Mutating an antibody Fv against a Kocuria cupin

The target was a cupin from Kocuria: MRHLNEIALQHLNEARHNGHGRSSERLLHQRVLRQTLVALKEGTVLAEHNAPYAGSLQILHGRIRVTSGEDLVLEAGQLHVLPVERHSVEALEDAVLLLTAVTGIEDAAE

The starting binder was an antibody Fv: VH: QVQLVQSGAEVKKPGASVKVSCKAFGYTFTYYDIHWVRQAPGQGLEWVGWIVPKSGTTNYAQKFQGRVTMTRDTSISTAYMELSRLRSDDTAVYYCAREIKGYTGLNIWGQGTMVTVSS VL: DIQMTQSPSSVSASVGDRVTIACRASESIDDYLNWYQQRPGKAPQLLIYAVDDLASGVPSRFSGSGSGTDFTLTINSLQPEDFATYYCQQSFDFTLTFGGGTKLEIK

In silico complex, binder last:
Amino acid sequence: MRHLNEIALQHLNEARHNGHGRSSERLLHQRVLRQTLVALKEGTVLAEHNAPYAGSLQILHGRIRVTSGEDLVLEAGQLHVLPVERHSVEALEDAVLLLTAVTGIEDAAE
Amino acid sequence: QVQLVQSGAEVKKPGASVKVSCKAFGYTFTYYDIHWVRQAPGQGLEWVGWIVPKSGTTNYAQKFQGRVTMTRDTSISTAYMELSRLRSDDTAVYYCAREIKGYTGLNIWGQGTMVTVSS
Amino acid sequence: DIQMTQSPSSVSASVGDRVTIACRASESIDDYLNWYQQRPGKAPQLLIYAVDDLASGVPSRFSGSGSGTDFTLTINSLQPEDFATYYCQQSFDFTLTFGGGTKLEIK
Repeated sequence: MRHLNEIALQHLNEARHNGHGRSSERLLHQRVLRQTLVALKEGTVLAEHNAPYAGSLQILHGRIRVTSGEDLVLEAGQLHVLPVERHSVEALEDAVLLLTAVTGIEDAAE
Repeated sequence: QVQLVQSGAEVKKPGASVKVSCKAFGYTFTYYDIHWVRQAPGQGLEWVGWIVPKSGTTNYAQKFQGRVTMTRDTSISTAYMELSRLRSDDTAVYYCAREIKGYTGLNIWGQGTMVTVSS
Repeated sequence: DIQMTQSPSSVSASVGDRVTIACRASESIDDYLNWYQQRPGKAPQLLIYAVDDLASGVPSRFSGSGSGTDFTLTINSLQPEDFATYYCQQSFDFTLTFGGGTKLEIK
């Protein structure tokens, strides 16, 4: 058993010092279900990329902006569904988020 | 069957342009990004860029900025890559590939298009 | 710019052998590491994504491991169809960089 707050602090410290402004760790991978903790230094942008089949974004620390046609600001304690469309994330302050995603389903659809 | 089918081989002179097409079958074209990857004879793989078919948004490798243009026509499920001001070292097989939903792994590849640049 | 270094550049092995191929990133890429197989004259095929997830239809004799900067592809009990070139690829910064490849040959 690991404590999310301790993991979040470790990755946020790494994000502040690693030159990319980002640090992440896969906390859970059970078949198609994944959970990834992502720490972002203020101002870091995760570029637009494909969304999973299903997913959620939980904010553990700080504030972020999610953009997928419209802007949505999320802060610590909030949980939101990931947009189906391609989206981007910007850290409005040092932030930590927990991404839950279902992946790899199309590879198994045969 | 999910597949990507590319246009045929091209022979070009230095300074010309080439436009390669990549037609998608068997899936919803706008749901997945398309990447372009090239491989010079006897060499490894080199990423050229990606396009988001739904929006037309692109991201190009720095090496190709200013020379490559990626477009798509969603009505016929086709992506295009145009490379201009061709040089002899642009001779390569050019692949289009579709990424896995939610990852940047490339799980469906076209057959490749040989582009030969010679005087 | 994230650089990917593969070693060895080639390896000779026999059917039934265990082979490992190394991939090193110039900076941490967390788990944004994929592996591809390319048979002569064919397009590459995705083998493993996210370090250790097998792509659809890939036999269990293939496995991946590693994190951060150091990654390994392992092939247990080589089969004749496994003689090909293998590439690692990073996507941490949402660009793609491939390793130089490792050619696996019969000897």

Binder residues are marked HC (heavy chain) or LC (light chain), and unmarked residues belong to the target. Numbering runs sequentially along each chain and follows no antibody scheme.

At the starting site, HC met Glu85 and Arg86, while its third hypervariable loop, CDR-H3, lay along Asn50 to Pro52 and reached Arg34 and Thr103. LC covered Leu46, Ala47 and His49, plus a basic stretch comprising His20, Arg22, Ser24, Arg26 and His29. All structures and binding effects here were computed, not measured.

1. The first step combined HC Y32N and D33R. HC Tyr32 had only grazed Asn50 and Glu106, whereas HC Asp33 formed a salt bridge with Arg86. With these mutations, engagement was predicted to be impaired, and the start remained the baseline. No reliable pose emerged, but facing Arg86 with another arginine plausibly turned attraction into repulsion.

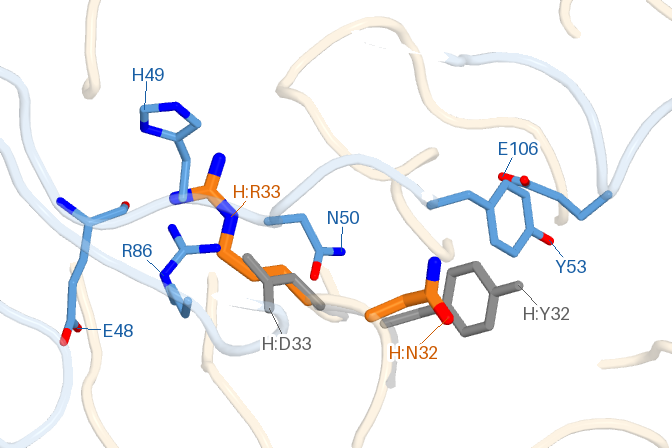
HC D33R and Y32N are laid onto the earlier pose near Asn50, Arg86 and Glu106, with old side chains gray, new ones orange and target residues blue. Throughout, dashed lines are the polar contacts of just the one model drawn; some don't hold up in repeat predictions, and the text doesn't count them.

2. Next came LC D31W and F92Q. LC Asp31 had skimmed Arg26, and LC Phe92 lay against His20 and Arg22, its backbone hydrogen-bonded to the latter. Computed affinity was conserved, and neither mutation was kept. The tryptophan settled against Ser24 and Thr36, while the glutamine scarcely reached Arg22, so packing gained in one place may have offset packing lost in another.

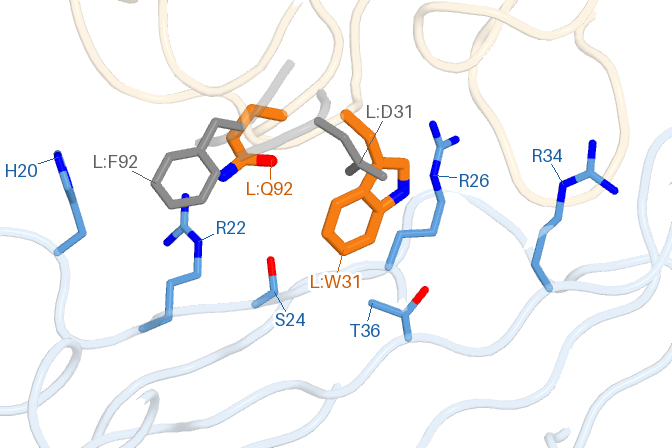
LC D31W and F92Q are shown with His20, Arg22, Ser24, Arg26 and Thr36.

3. HC I100V and Y103F both altered CDR-H3. HC Ile100 had no persistent contact, while HC Tyr103 rested on Arg34 and Thr103 and hydrogen-bonded to both. In silico, affinity was essentially unaltered, and the baseline stood. The phenylalanine only brushed Asn50, but the valine backbone bonded to that residue. Either this compensated, or the tyrosine contacts were worth less than they appeared.

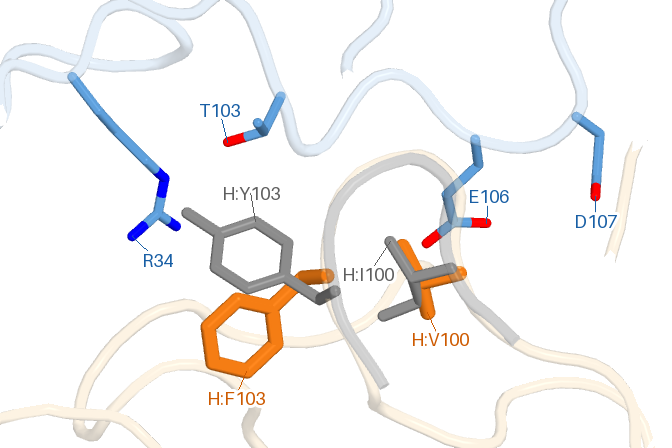
HC Y103F and I100V appear beside Arg34, Thr103, Glu106 and Asp107.

4. This step paired LC D30N with LC A50Y. LC Asp30 had sat against Ser24, bonding to its side chain and backbone, and LC Ala50 lightly touched Arg26 and Arg34. The variant was predicted to perform on par with the baseline and was set aside. The asparagine kept the bond to the Ser24 backbone. The new tyrosine packed against both arginines, but HC Tyr103 lost Arg34, suggesting that one aromatic contact had replaced another.

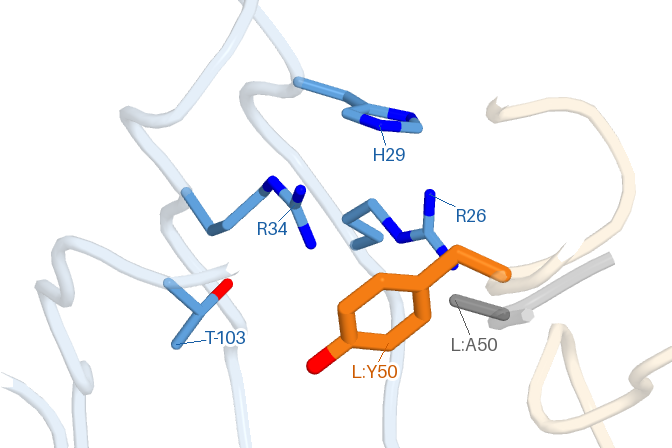
LC A50Y is drawn with Arg26, His29, Arg34 and Thr103.

5. HC E99H and LC D30H exchanged two acids for histidines. HC Glu99 had leaned on Asn50, and LC Asp30 held Ser24. Predicted affinity fell sharply, and both mutations were dropped. Without a dependable pose, contacts could not explain the fall. Removing negative charge opposite a basic surface was a possible cause, although LC position 30 had tolerated neutral asparagine in step 4.

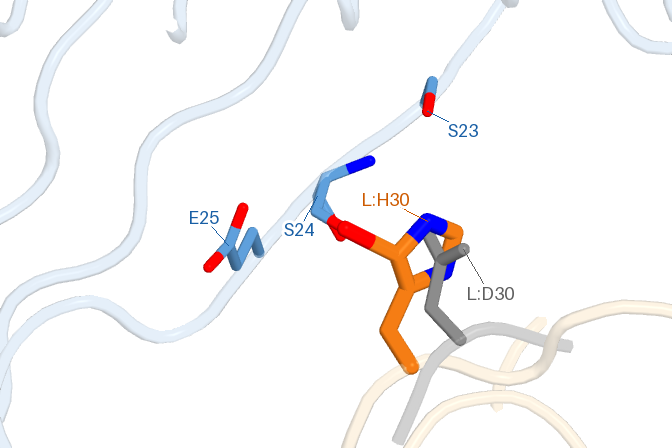
LC D30H is shown beside Ser23, Ser24 and Glu25.

6. HC T104Q came with LC F94G. HC Thr104 had no stable partner, whereas LC Phe94 packed against Arg22, Leu46, Ala47 and His49. The computed verdict was improved binding, and this variant became the baseline. Both new residues made only glancing contacts, which did not explain the gain. Elsewhere, HC Glu99 gained a salt bridge to Arg86 and HC Lys101 met Tyr53, so removing the ring or lengthening the polar side chain may have let the Fv settle differently.

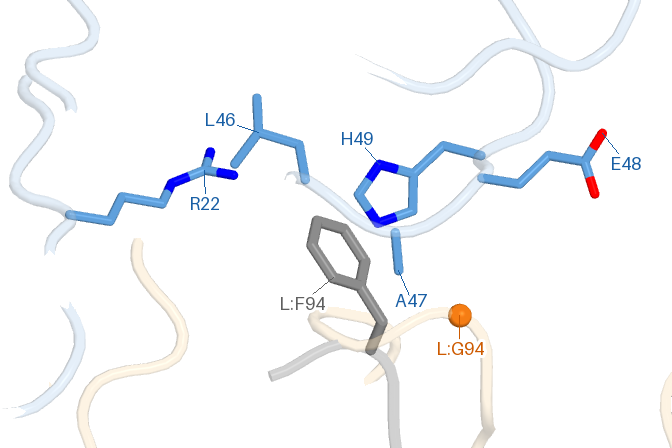
LC F94G appears with Arg22 and the segment from Leu46 to His49.

7. LC S56G and D93Y changed marginal contacts: LC Ser56 had grazed Asp107, and LC Asp93 had grazed Ala47. Once the binder took on both, its predicted engagement was enhanced, and they were carried forward. The glycine backbone bonded to Asp107, and the tyrosine covered Leu46, Ala47 and His49. An aromatic ring probably suited this partly nonpolar patch better than a carboxylate, though backbone freedom at the glycine could also have helped.

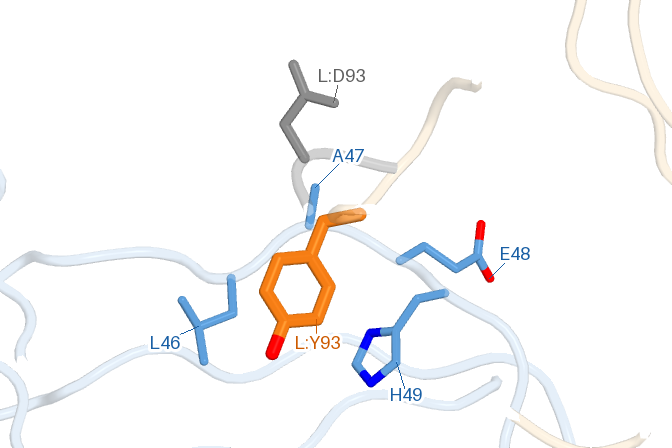
LC D93Y is drawn against Leu46, Ala47, Glu48 and His49.

8. HC Y32H and V52D followed. HC Tyr32 by now packed against Glu106 and hydrogen-bonded to it, while HC Val52 just reached Arg86. Together the mutations compromised modelled affinity, leaving the baseline in place. The histidine largely let go of Glu106. The aspartate formed a salt bridge with Arg86, but HC Glu99 lost its own, so the added acid may merely have competed for an occupied partner.

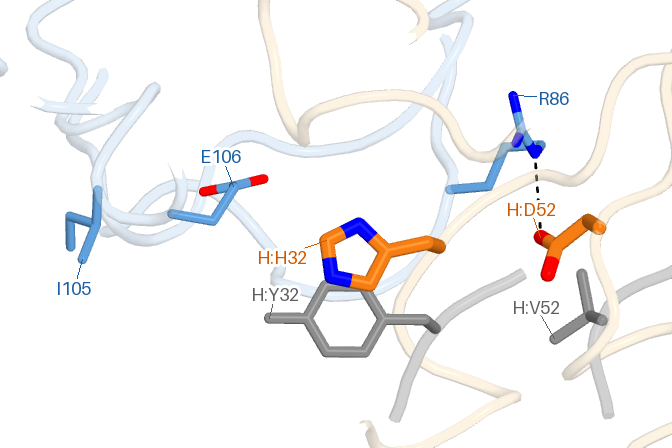
HC Y32H and V52D are shown with Arg86, Ile105 and Glu106.

9. HC Y31K and T57R introduced two positive charges. HC Tyr31 had brushed Tyr53, and HC Thr57 made no lasting contact. In silico, the pair raised affinity, and both joined the baseline. The arginine formed a salt bridge with Glu48, against which HC Trp50 now also packed, while the lysine lightly touched Asp107. Long basic side chains probably helped by reaching these acidic parts of the site.

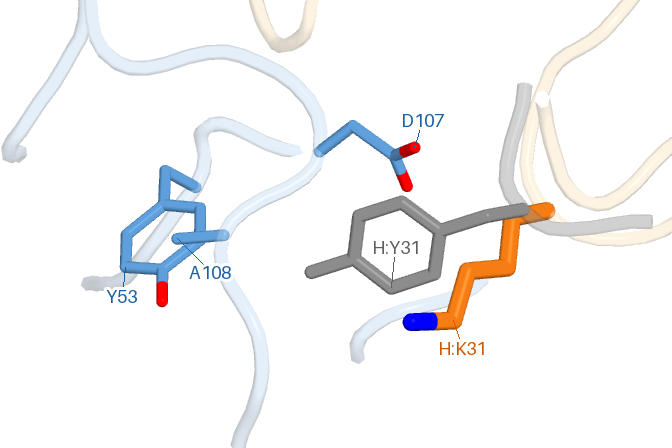
HC Y31K appears near Tyr53, Asp107 and Ala108.

10. This step made HC W50V and LC S28N. HC Trp50 had spanned Glu48 and Arg86, and the LC Ser28 backbone bonded to Arg22. The variant was predicted to perform far worse than the baseline and was discarded. The valine hardly reached Arg86, and the asparagine had no consistent partner. A small branched side chain presumably could not replace the broad indole surface, although the lost Arg22 bond may have contributed.

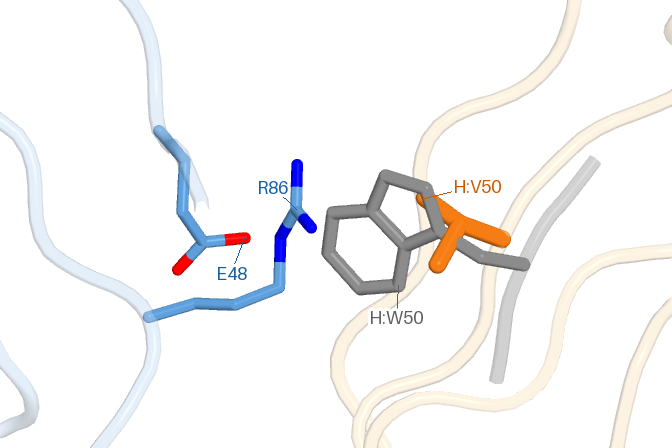
HC W50V is drawn with Glu48 and Arg86.

11. HC D33E and Q104S lengthened one side chain and shortened another. HC Asp33 had packed against Arg86 in a salt bridge, and HC Gln104 bonded to Arg86 and, through its backbone, to Asn50. Predicted affinity went up, giving a new baseline. The glutamate retained the Arg86 contacts, and the serine bonded to Asn50 through both backbone and hydroxyl. The longer acid and smaller polar residue may have shared this space more comfortably.

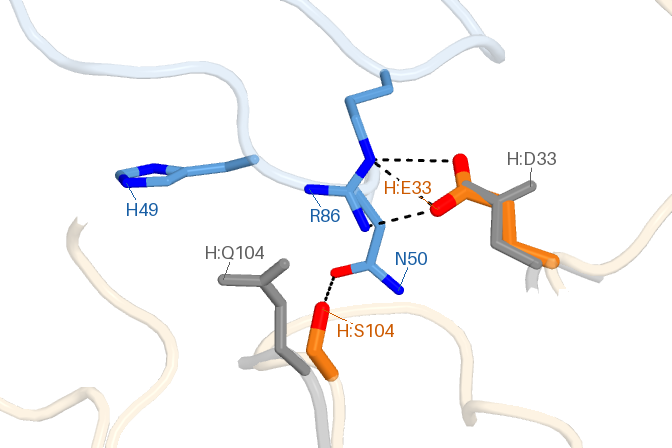
HC Q104S and D33E are shown with His49, Asn50 and Arg86.

12. HC R57K was combined with LC Y32D. HC Arg57 had paired with Glu48, and LC Tyr32 both packed against and hydrogen-bonded to His49. The computed verdict was greatly reduced binding, so neither was retained. The lysine preserved the Glu48 salt bridge, but the aspartate almost lost touch with His49. That made removal of the tyrosine the likelier cause, though it was not tested alone.

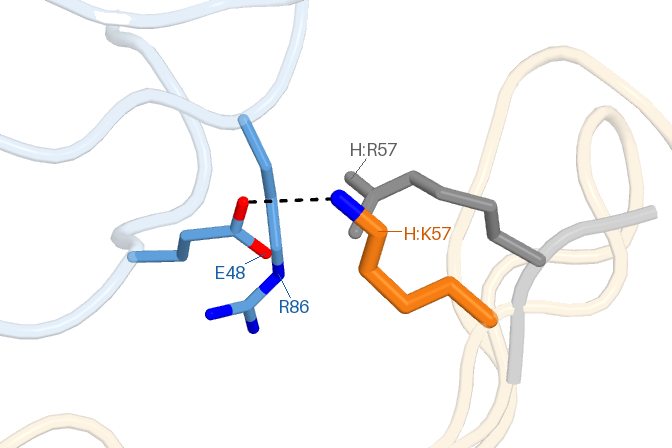
HC R57K appears beside Glu48 and Arg86.

13. Next were HC S104E and LC D52K. HC Ser104 had hydrogen-bonded to Asn50, and LC Asp52 formed a salt bridge with Arg26. With both mutations, engagement was expected to be severely impaired, and the baseline held. The glutamate gained a bridge to Arg86 but gave up the Asn50 bonds, while the lysine rested on His29. Charge reversal beside Arg26 and crowding of acids around Arg86 were both plausible costs.

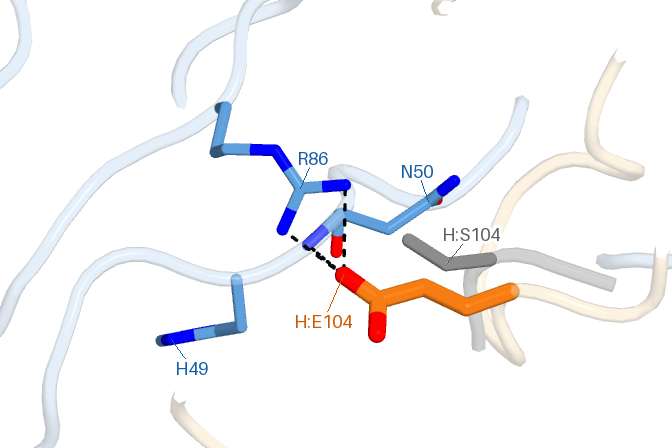
HC S104E is drawn with His49, Asn50 and Arg86.

14. HC R57Y and K101F replaced basic residues with aromatics. HC Arg57 had bridged to Glu48, and HC Lys101 lay along Pro52, Tyr53 and Glu106, its backbone bonded to the last. Modelled affinity was badly compromised, and the pair was rejected. The tyrosine still touched Glu48, without the ion pair, and the phenylalanine kept Pro52 and Tyr53 but lost Glu106. Packing apparently could not substitute for positive charge near these glutamates.

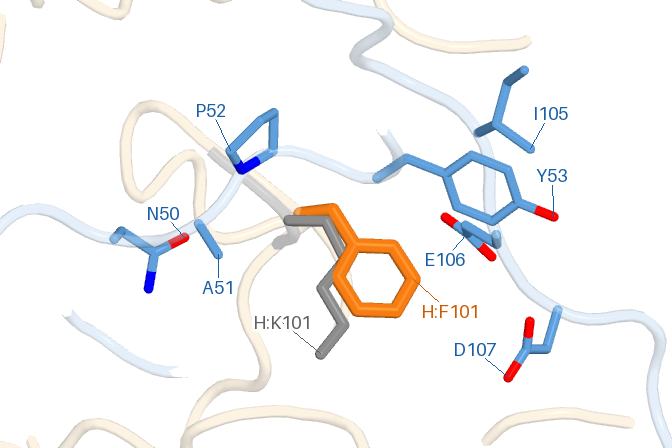
HC K101F is shown among Pro52, Tyr53, Glu106 and Asp107.

15. LC Y32L and Y49L exchanged two tyrosines for leucines. LC Tyr32 had held His49, and the framework residue LC Tyr49 bonded to the Gly104 backbone. In silico, affinity dropped steeply, and the baseline was kept. LC Leu32 found no steady partner, and LC Leu49 only skimmed Arg34. Leucine lacks both the reach and the hydroxyl of tyrosine, which probably mattered at one or both positions.

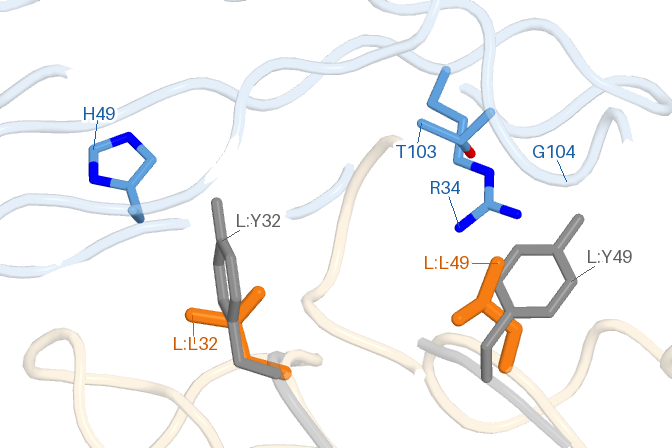
LC Y49L and Y32L appear with Arg34, His49, Thr103 and Gly104.

The best design overall came from step 11 and carried HC Y31K, D33E, T57R and T104S with LC S56G, D93Y and F94G. Its interface was confidently modelled, and its predicted binding was far better than that of the start.

Its sequence was: VH: QVQLVQSGAEVKKPGASVKVSCKAFGYTFTKYEIHWVRQAPGQGLEWVGWIVPKSGRTNYAQKFQGRVTMTRDTSISTAYMELSRLRSDDTAVYYCAREIKGYSGLNIWGQGTMVTVSS VL: DIQMTQSPSSVSASVGDRVTIACRASESIDDYLNWYQQRPGKAPQLLIYAVDDLAGGVPSRFSGSGSGTDFTLTINSLQPEDFATYYCQQSFYGTLTFGGGTKLEIK

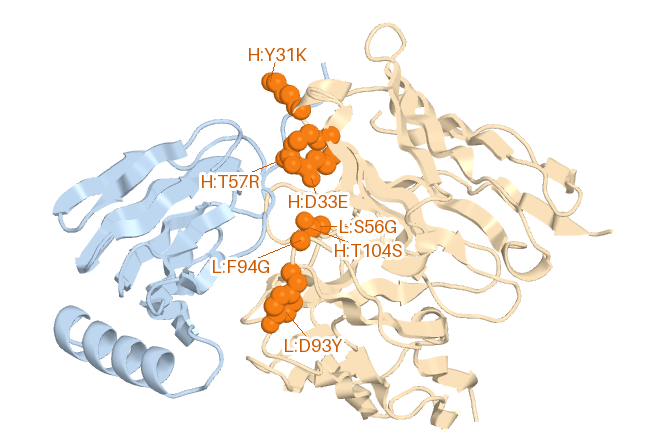
The final complex is shown with the target pale blue, the binder pale orange and side chains that differ from the start as orange spheres.

Taken together, the predictions favored matching charge patch by patch. Acids at HC 33 and 99 met Arg86, with HC Trp50 alongside, and acids at LC 30, 52 and 53 met Arg22, Arg26 and Arg34, respectively. Long basic side chains at HC 31, 57 and 101 faced Asp107, Glu48 and Glu106. The CDR-H3 backbone held Asn50 and Ala51, supported by a small hydrogen-bonding side chain at HC 104.

They also favored tyrosines that could hydrogen-bond: HC Tyr32 to Glu106, LC Tyr32 to His49 and LC Tyr49 to Gly104. Tyrosine at LC 93 and glycines at LC 56 and 94 accompanied gains, although none was among the main contacts of the final model.

The predictions disfavored variants that placed positive charge against Arg86 or Arg26, added further acids around Arg86, shrank HC Trp50 or those hydrogen-bonding tyrosines, or traded the basic residues at HC 57 and 101 for aromatics. Because the mutations came in pairs, each single-position preference remained an inference.